The target was the ribonuclease VapC from Actinomycetota, a member of a family of toxins found in toxin–antitoxin systems. Its binding site was a largely helical surface with adjoining loops, and the binder was a miniprotein of 82 residues.

Target sequence: MEPVTTRLDEFRGRRVYLDANVLIYFLDGTPKRALEAAAVLQAAADGVFGAVTGNAAVAEVMVGPYRSGDPLVIRAVREFFRQSRLLEVLSHSSAMFDDAAMLRATQEMPFIDALHIATAASAGCDAIITNDKRMRPALGVEVVPLRSISA

Starting binder sequence: GLEELREKMEEIGEGFKERAKKFLASGSDDEDEFGDLIASIVYDYIEALKVLKEYEEEDEELVYELAKYLKDVMLDAFKELA

Backbone model:
């Protein structure tokens, strides 16, 4: 399958869910991945699209800081999510968990990926940006690989 | 050019360190001021990475070197706030 390129302005006016690996890459990824993630985050900061994520994705991001064991790295990353106006961070309802269970049961998708899809759908997002190859489109939510995005 | 790019990125990175040191010297324990500092550093880091990406095809090795430098300095600044 040939690579698909997606331009950031194609998201203009949309709500887009950002998966944990986008957030992890700019904090702790290779330079190449960090550059890719930063372009997406800057577009959201510029108001091109409404960026959304969920508490599950934030939890995934926090694993690295906790492994470092440095209390101020933990505090700084947590405070970034608290003070940032860049991302809308959603709680997960029981309905989202139920949808995730259904997706897990009916598709070859890890539960956490299914939860991200269900949360994005509930929030009115029509796309998720991720590099997780196991995530599949569902519930009207398109899956856009981070590596396919160009400026 | 690339010389100007390197100088600009190094200046941004040194700015992270200086802002962290200035905050510590102020003696502030205000959570909102701490949060503003963290956000300002991260936003400048994101913007710097976006600029670096524009040069990736021109000099990939330099861009990745500067991206790593900026990340390392940002994390060091956070550690100094300890």
């Amino acid at each position: 399958m040939e690579p698909v390129t997606t331009r950031l302005d194609e998201f203009r006016g949309r709500r887009v869910y950002l998966d944990a690996n986008v957030l992890i890459y700019f904090l702790d990824g290779t330079p190449k991945r960090a550059l890719e993630a930063a372009a997406v985050l800057q577009a959201a900061a510029d108001g091109v699209f409404g960026a959304v994520t969920g508490n599950a994705a934030v939890a995934e991001v926090m694993v690295g800081p906790y492994r470092s064991g440095d209390p101020l790295v933990i505090r700084a990353v947590r405070e970034f999510f608290r003070q940032s106006r860049l991302l809308e961070v959603l709680s997960h309802s029981s309905a989202m968990f139920d949808d995730a269970a259904m997706l897990r049961a009916t598709q070859e998708m890890p539960f956490i990926d299914a939860l991200h899809i269900a949360t994005a759908a509930s929030a009115g997002c029509d796309a998720i940006i991720t590099n997780d190859k196991r995530m599949r489109p569902a519930l009207g939510v398109e899956v856009v690989p981070l590596r396919s995005i160009s400026a | 050019g690339l010389e100007e790019l390197r100088e600009k990125m190094e200046e941004i990175g040194e700015g992270f360190k200086e802002r962290a040191k200035k905050f510590l010297a102020s003696g502030s324990d205000d959570e909102d001021e701490f949060g503003d500092l963290i956000a300002s550093i991260v936003y400048d880091y994101i913007e710097a990475l976006k600029v670096l990406k524009e040069y990736e095809e021109e000099d990939e090795e330099l861009v990745y070197e500067l991206a790593k430098y900026l990340k390392d300095v940002m994390l060091d600044a956070f550690k100094e706030l300890a």

The site combined nonpolar target residues, including Phe26, Pro31, Leu35, Ala38, Leu41 and Phe80, with polar ones such as Gln42, Glu79, Arg82, Gln83 and Arg85. The starting binder, which served as the first baseline, met it mainly through its second and third helices. Binding was never measured, and every structure and outcome described here was a computational prediction.

In the first trial, methionine in place of Ile46, on the binder's second helix, greatly improved predicted binding. Both side chains lay against target Phe26, Ala38, Leu41 and Gln42, so the longer, unbranched methionine may simply have fitted this mostly nonpolar patch more comfortably. Neighbouring contacts also adjusted: binder Leu49 reached target Phe26, while binder Tyr45 lost its hydrogen bond to that residue's backbone. The change entered the baseline.

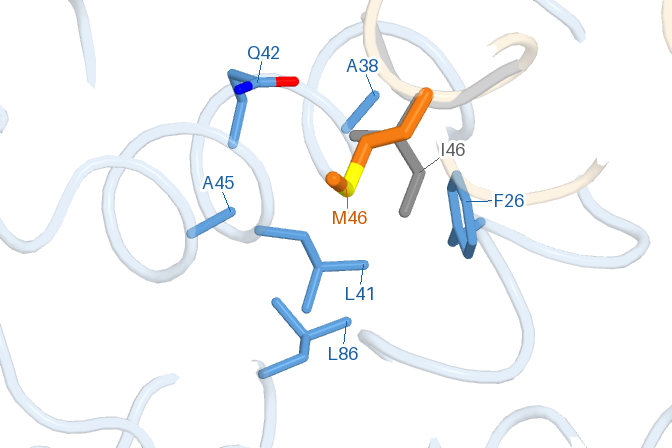
Methionine (orange) in place of binder Ile46 (gray), with target Phe26, Ala38, Leu41, Gln42, Ala45 and Leu86 in blue. Only one of the repeated predictions is pictured each time, with dashes for its possible hydrogen bonds; the discussion ignores those that don't recur across predictions.

Were the binder to take on asparagine in place of Leu49, the next trial predicted, the result would be a large loss of binding. One turn along from Met46, the leucine had rested on target Phe26, Ala34, Leu35 and Ala38. With asparagine, the binder could not be placed reliably on the target. A polar amide was probably ill suited to so hydrophobic a surface, and the leucine stayed.

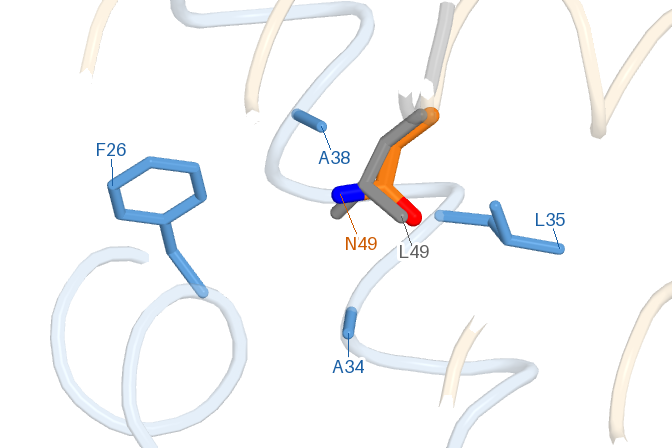
Asparagine in place of binder Leu49, with target Phe26, Ala34, Leu35 and Ala38.

Due to two changes on the second helix, arginine in place of Phe34 and asparagine in place of Ala39, the modelled interaction was reinforced. The phenylalanine had lain against target Arg75 and Glu79, whereas the arginine found no lasting partner. The alanine had touched target Gln83, and the asparagine now hydrogen-bonded to the backbone of both Gln83 and Arg85 while resting against the latter. Binder Glu31 also gained a salt bridge to target Arg82 and a hydrogen bond to Gln83, though it drew near the like charge of Glu79. These polar bonds may have outweighed packing lost at binder positions 34, 38 and 43, but neither change could be credited alone. Both were carried forward.

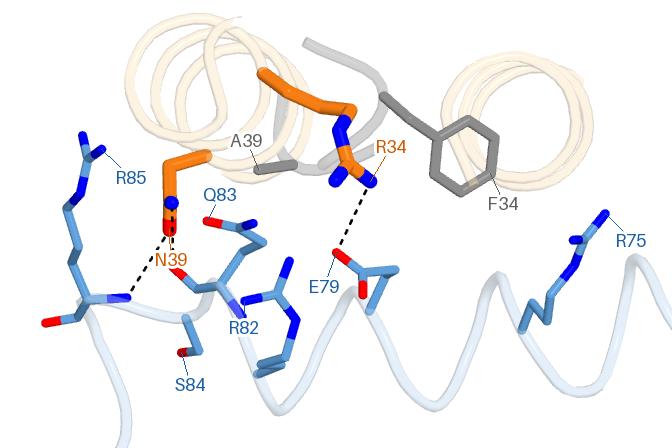
Arginine and asparagine in place of binder Phe34 and Ala39, respectively, with target Arg75, Glu79, Arg82, Gln83 and Arg85.

Summed up in a word, the prediction for valine in place of Ala67 was better. On the third helix, the alanine had reached only target Pro31, while the valine touched Leu35 as well. Its added methyl groups plausibly filled a small nonpolar gap, and it joined the baseline.

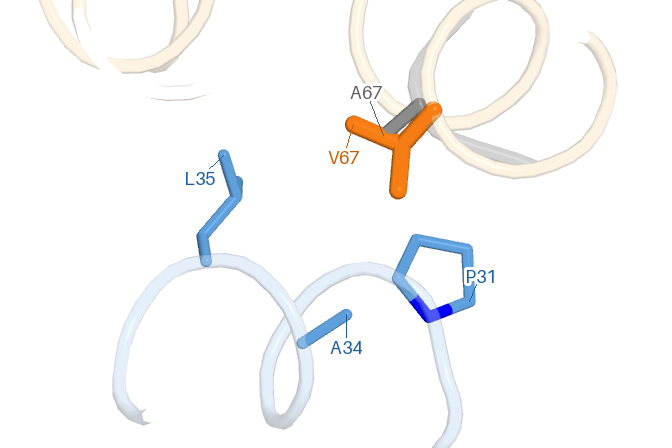
Valine in place of binder Ala67, with target Pro31, Ala34 and Leu35.

For serine in place of Arg34, the call was that predicted binding went down. The arginine had only grazed target Glu79, and the serine made similarly faint contact with Gln83. Binder Glu31, however, lost its hydrogen bond to target Gln83 as it moved clear of Glu79. The arginine may therefore have helped indirectly, by positioning this part of the helix, and it was retained.

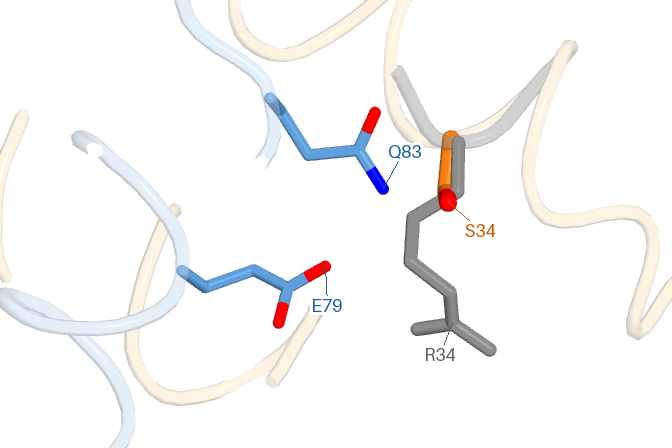
Serine in place of binder Arg34, with target Glu79 and Gln83.

Glutamine in place of Gly35, on the second helix, weakened predicted binding. The glycine had scarcely met target Gln83 and Arg85, whereas the glutamine lay against both and hydrogen-bonded to Arg85 and to the backbone of Gln83. These added contacts did not explain the decline, and the baseline kept its glycine.

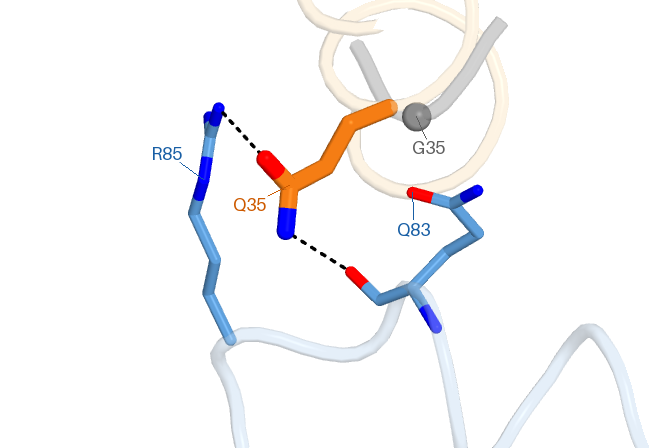
Glutamine in place of binder Gly35, with target Gln83 and Arg85.

When the binder took on leucine in place of Ala82, its C-terminal residue, the computed result was a loss of binding. The alanine had touched target Arg75. The leucine kept that contact, added a backbone hydrogen bond to it, and extended to target Ala76 and Glu79. Here too the contacts offered no clear cause, and the change was dropped.

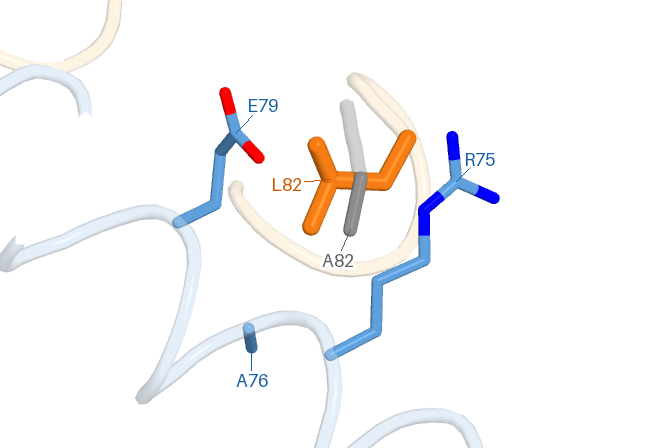
Leucine in place of binder Ala82, with target Arg75, Ala76 and Glu79.

With glutamate in place of Asp32, early in the second helix, the modelled interaction was essentially undisturbed. Either acid only brushed target Arg85, so the extra methylene group did not produce a salt bridge. The baseline was unchanged.

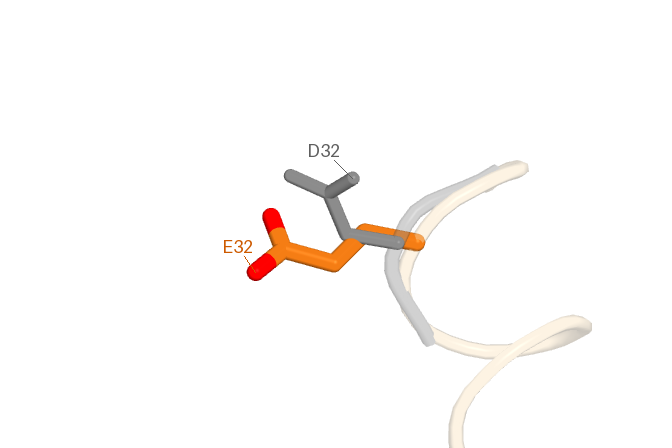
Glutamate in place of binder Asp32, with no target residue near enough to be drawn.

The one-word summary for tyrosine in place of Asp32 was neutral, as far as predicted binding went. Like the aspartate, the tyrosine came only marginally into contact with target Arg85. Tolerance of both an acid and an aromatic ring suggested a position at the fringe of the interface. The aspartate remained.

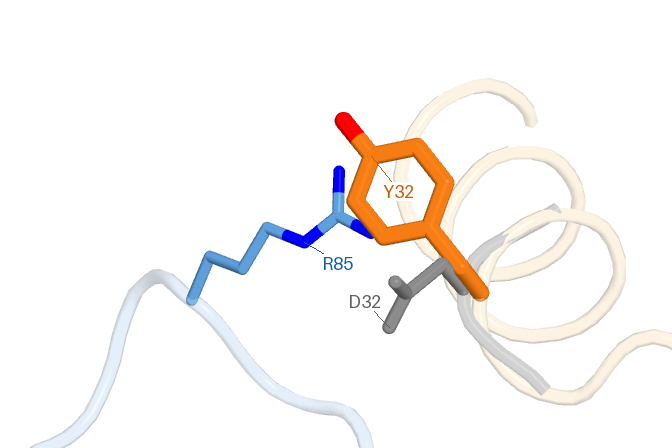
Tyrosine in place of binder Asp32, with target Arg85.

The call for leucine in place of Asp36, a turn further along, was that expected binding fell sharply. The aspartate had formed a salt bridge with target Arg85, which leucine could not reproduce, and the new side chain settled against Gln83 instead. Binder Glu31 and Asn39 both lost their hydrogen bonds to target Gln83, suggesting that the aspartate supported a wider polar network. The change was discarded.

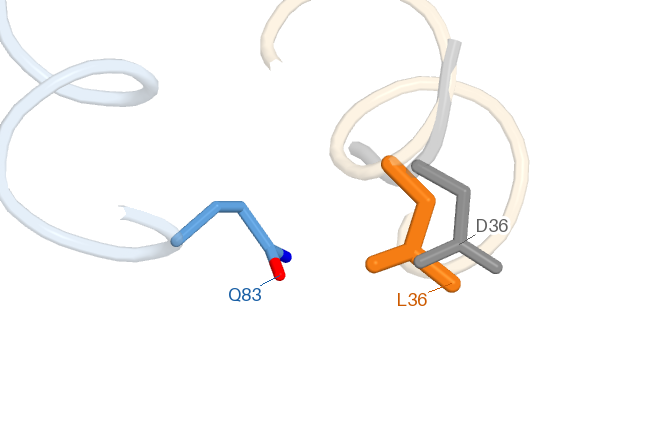
Leucine in place of binder Asp36, with target Gln83 and the previous binder superimposed on the new pose.

Isoleucine in place of Lys71, on the third helix, severely weakened predicted binding. The lysine had skimmed target Leu27, Asp28 and Gly29. The isoleucine sat on target Phe26, Ala34 and Ala38, with the binder in a different pose. Because binder Leu49 normally occupied that region, the new hydrophobic side chain may have encouraged a competing, poorer arrangement. The lysine was kept.

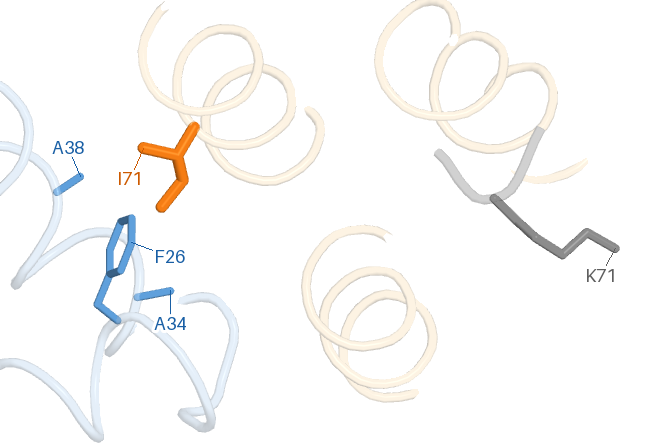
Isoleucine in place of binder Lys71, with target Phe26, Ala34 and Ala38 and the previous binder superimposed on the new pose.

Were the binder to carry asparagine in place of Asp36, the prediction ran, there would be little or no change in binding. The salt bridge to target Arg85 became a hydrogen bond. Further away, binder Tyr43 parted from target Ala45, and binder Glu47 lost both a hydrogen bond to target Gln42 and its unfavourable proximity to Asp46. A small polar partner for target Arg85 thus seemed sufficient even without a charge, although the baseline retained aspartate.

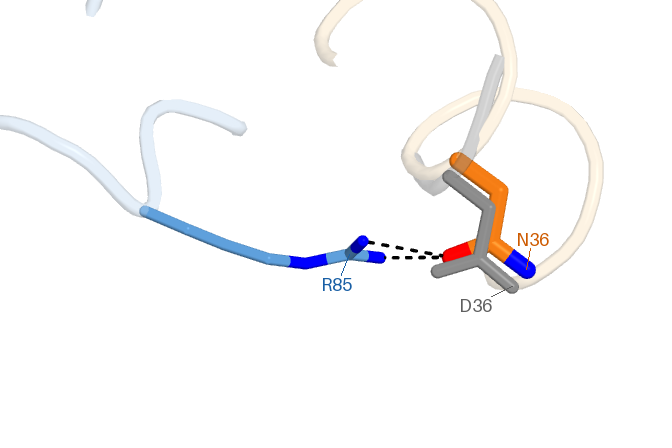
Asparagine in place of binder Asp36, with target Arg85.

Due to tryptophan in place of Asp36, the modelled interaction was badly undermined. The ring lay against target Arg85, but the salt bridge was gone, and binder Glu31 lost its bonds to target Arg82 and Gln83. Binder Arg34 also approached the like charge of target Arg75. As with leucine, packing apparently could not substitute for a polar bond here, and the change was not adopted.

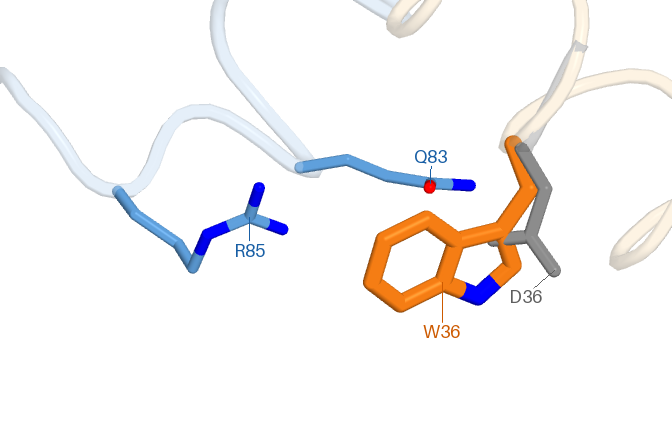
Tryptophan in place of binder Asp36, with target Gln83 and Arg85 and the previous binder superimposed on the new pose.

In a word, tyrosine in place of Glu47, on the second helix, was predicted to be neutral. The tyrosine preserved a backbone hydrogen bond to target Gln42 but gave up the glutamate's side-chain hydrogen bond and packing there. It also removed a negative charge from beside target Asp46, so loss and relief may have roughly cancelled. The glutamate stayed in the baseline.

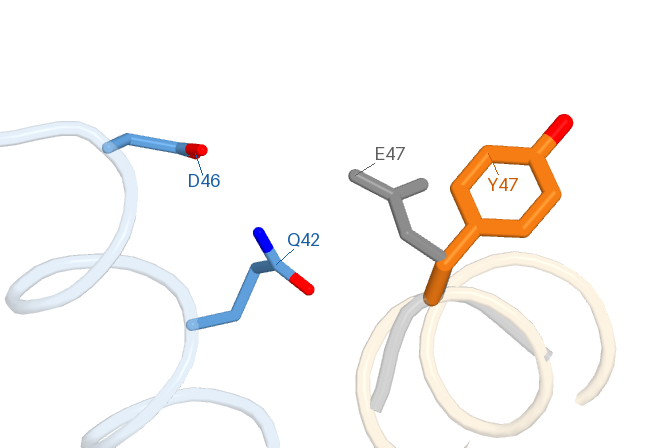
Tyrosine in place of binder Glu47, with target Gln42 and Asp46.

For phenylalanine in place of Tyr64, on the third helix, the call was that computed binding stayed about flat. Both rings covered target Pro31, Lys32 and Leu35, which implied that the hydroxyl group contributed little. The tyrosine was left in place.

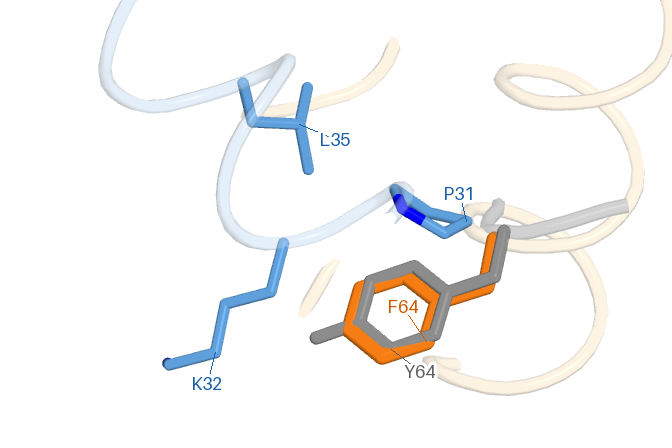
Phenylalanine in place of binder Tyr64, with target Pro31, Lys32 and Leu35.

Phenylalanine in place of Glu47, together with tyrosine in place of Lys71, greatly weakened predicted binding. The phenylalanine held no stable contact where the glutamate had bonded to target Gln42, and the tyrosine lay on target Phe26 where the lysine had only skirted Leu27 to Gly29. The pose shifted, and the salt bridges from binder Glu31 and Asp36 to target Arg82 and Arg85 were lost. The earlier isoleucine trial made position 71 a plausible cause, but the two changes were not separated, and neither was kept.

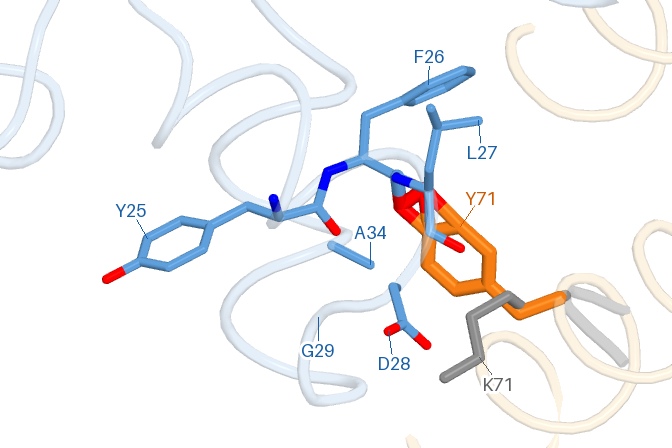
Tyrosine in place of binder Lys71, with target Tyr25, Phe26, Leu27, Asp28, Gly29 and Ala34.

When the binder took on asparagine in place of Val67, the result was a large predicted loss of binding. The valine's packing against target Pro31 and Leu35 gave way to glancing contacts with Gly29, Pro31 and Ala34. Binder Glu47, Leu49 and Lys79 also lost interactions with target Gln42, Ala38 and Val73, respectively. A polar side chain on this nonpolar patch appeared to unsettle both helices, and the valine was retained.

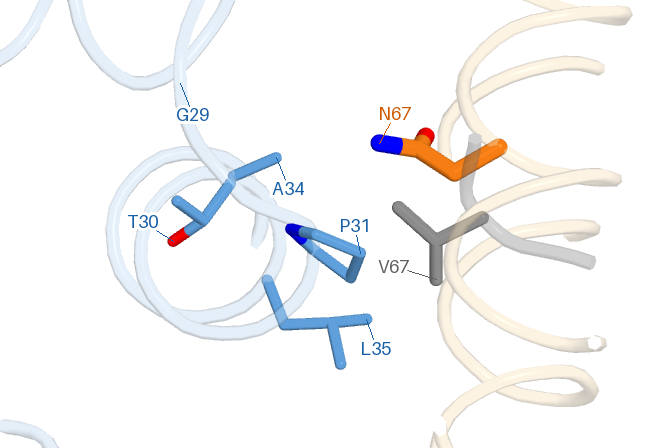
Asparagine in place of binder Val67, with target Gly29, Thr30, Pro31, Ala34 and Leu35.

The best design overall carried arginine in place of Phe34, asparagine in place of Ala39, methionine in place of Ile46 and valine in place of Ala67. Its interface was modelled with confidence, and it was predicted to bind far better than the starting design.

Final binder sequence: GLEELREKMEEIGEGFKERAKKFLASGSDDEDERGDLINSIVYDYMEALKVLKEYEEEDEELVYELVKYLKDVMLDAFKELA

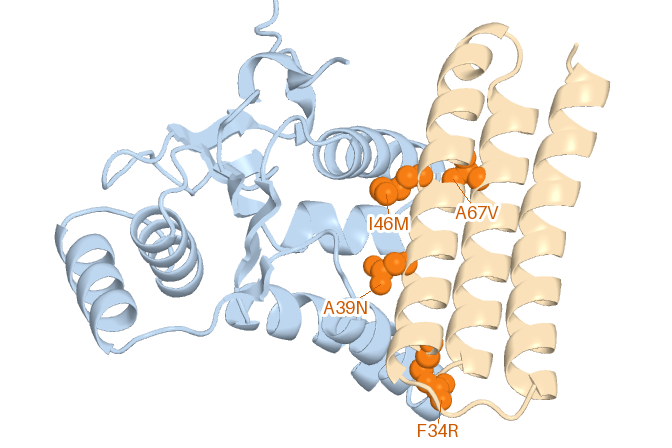
The whole final complex, with the target in pale blue, the binder in pale orange and the side chains that differ from the start as orange spheres.

Taken together, the predictions favoured a binder with nonpolar side chains over the target surface around Phe26, Pro31, Leu35 and Leu41. On the binder, that meant a flexible methionine at 46, leucine at 49, valine at 67 and either tyrosine or phenylalanine at 64. Binder Val42, Tyr45 and Phe78 added packing against target Phe26 or Phe80, although they were never varied. Opposite target Arg82, Gln83 and Arg85, the predictions favoured polar partners: Glu31, aspartate or asparagine at 36, and Asn39, whose benefit was seen only in combination with Arg34. Binder positions 32 and 47 tolerated the single changes tried.

The predictions disfavoured asparagine at binder positions 49 and 67, large hydrophobic side chains at 36, and isoleucine or possibly tyrosine at 71, where lysine was the safer choice. Less strongly, they disfavoured serine at 34, glutamine at 35 and leucine at 82, even though the last two made more contact with the target than the small residues they replaced.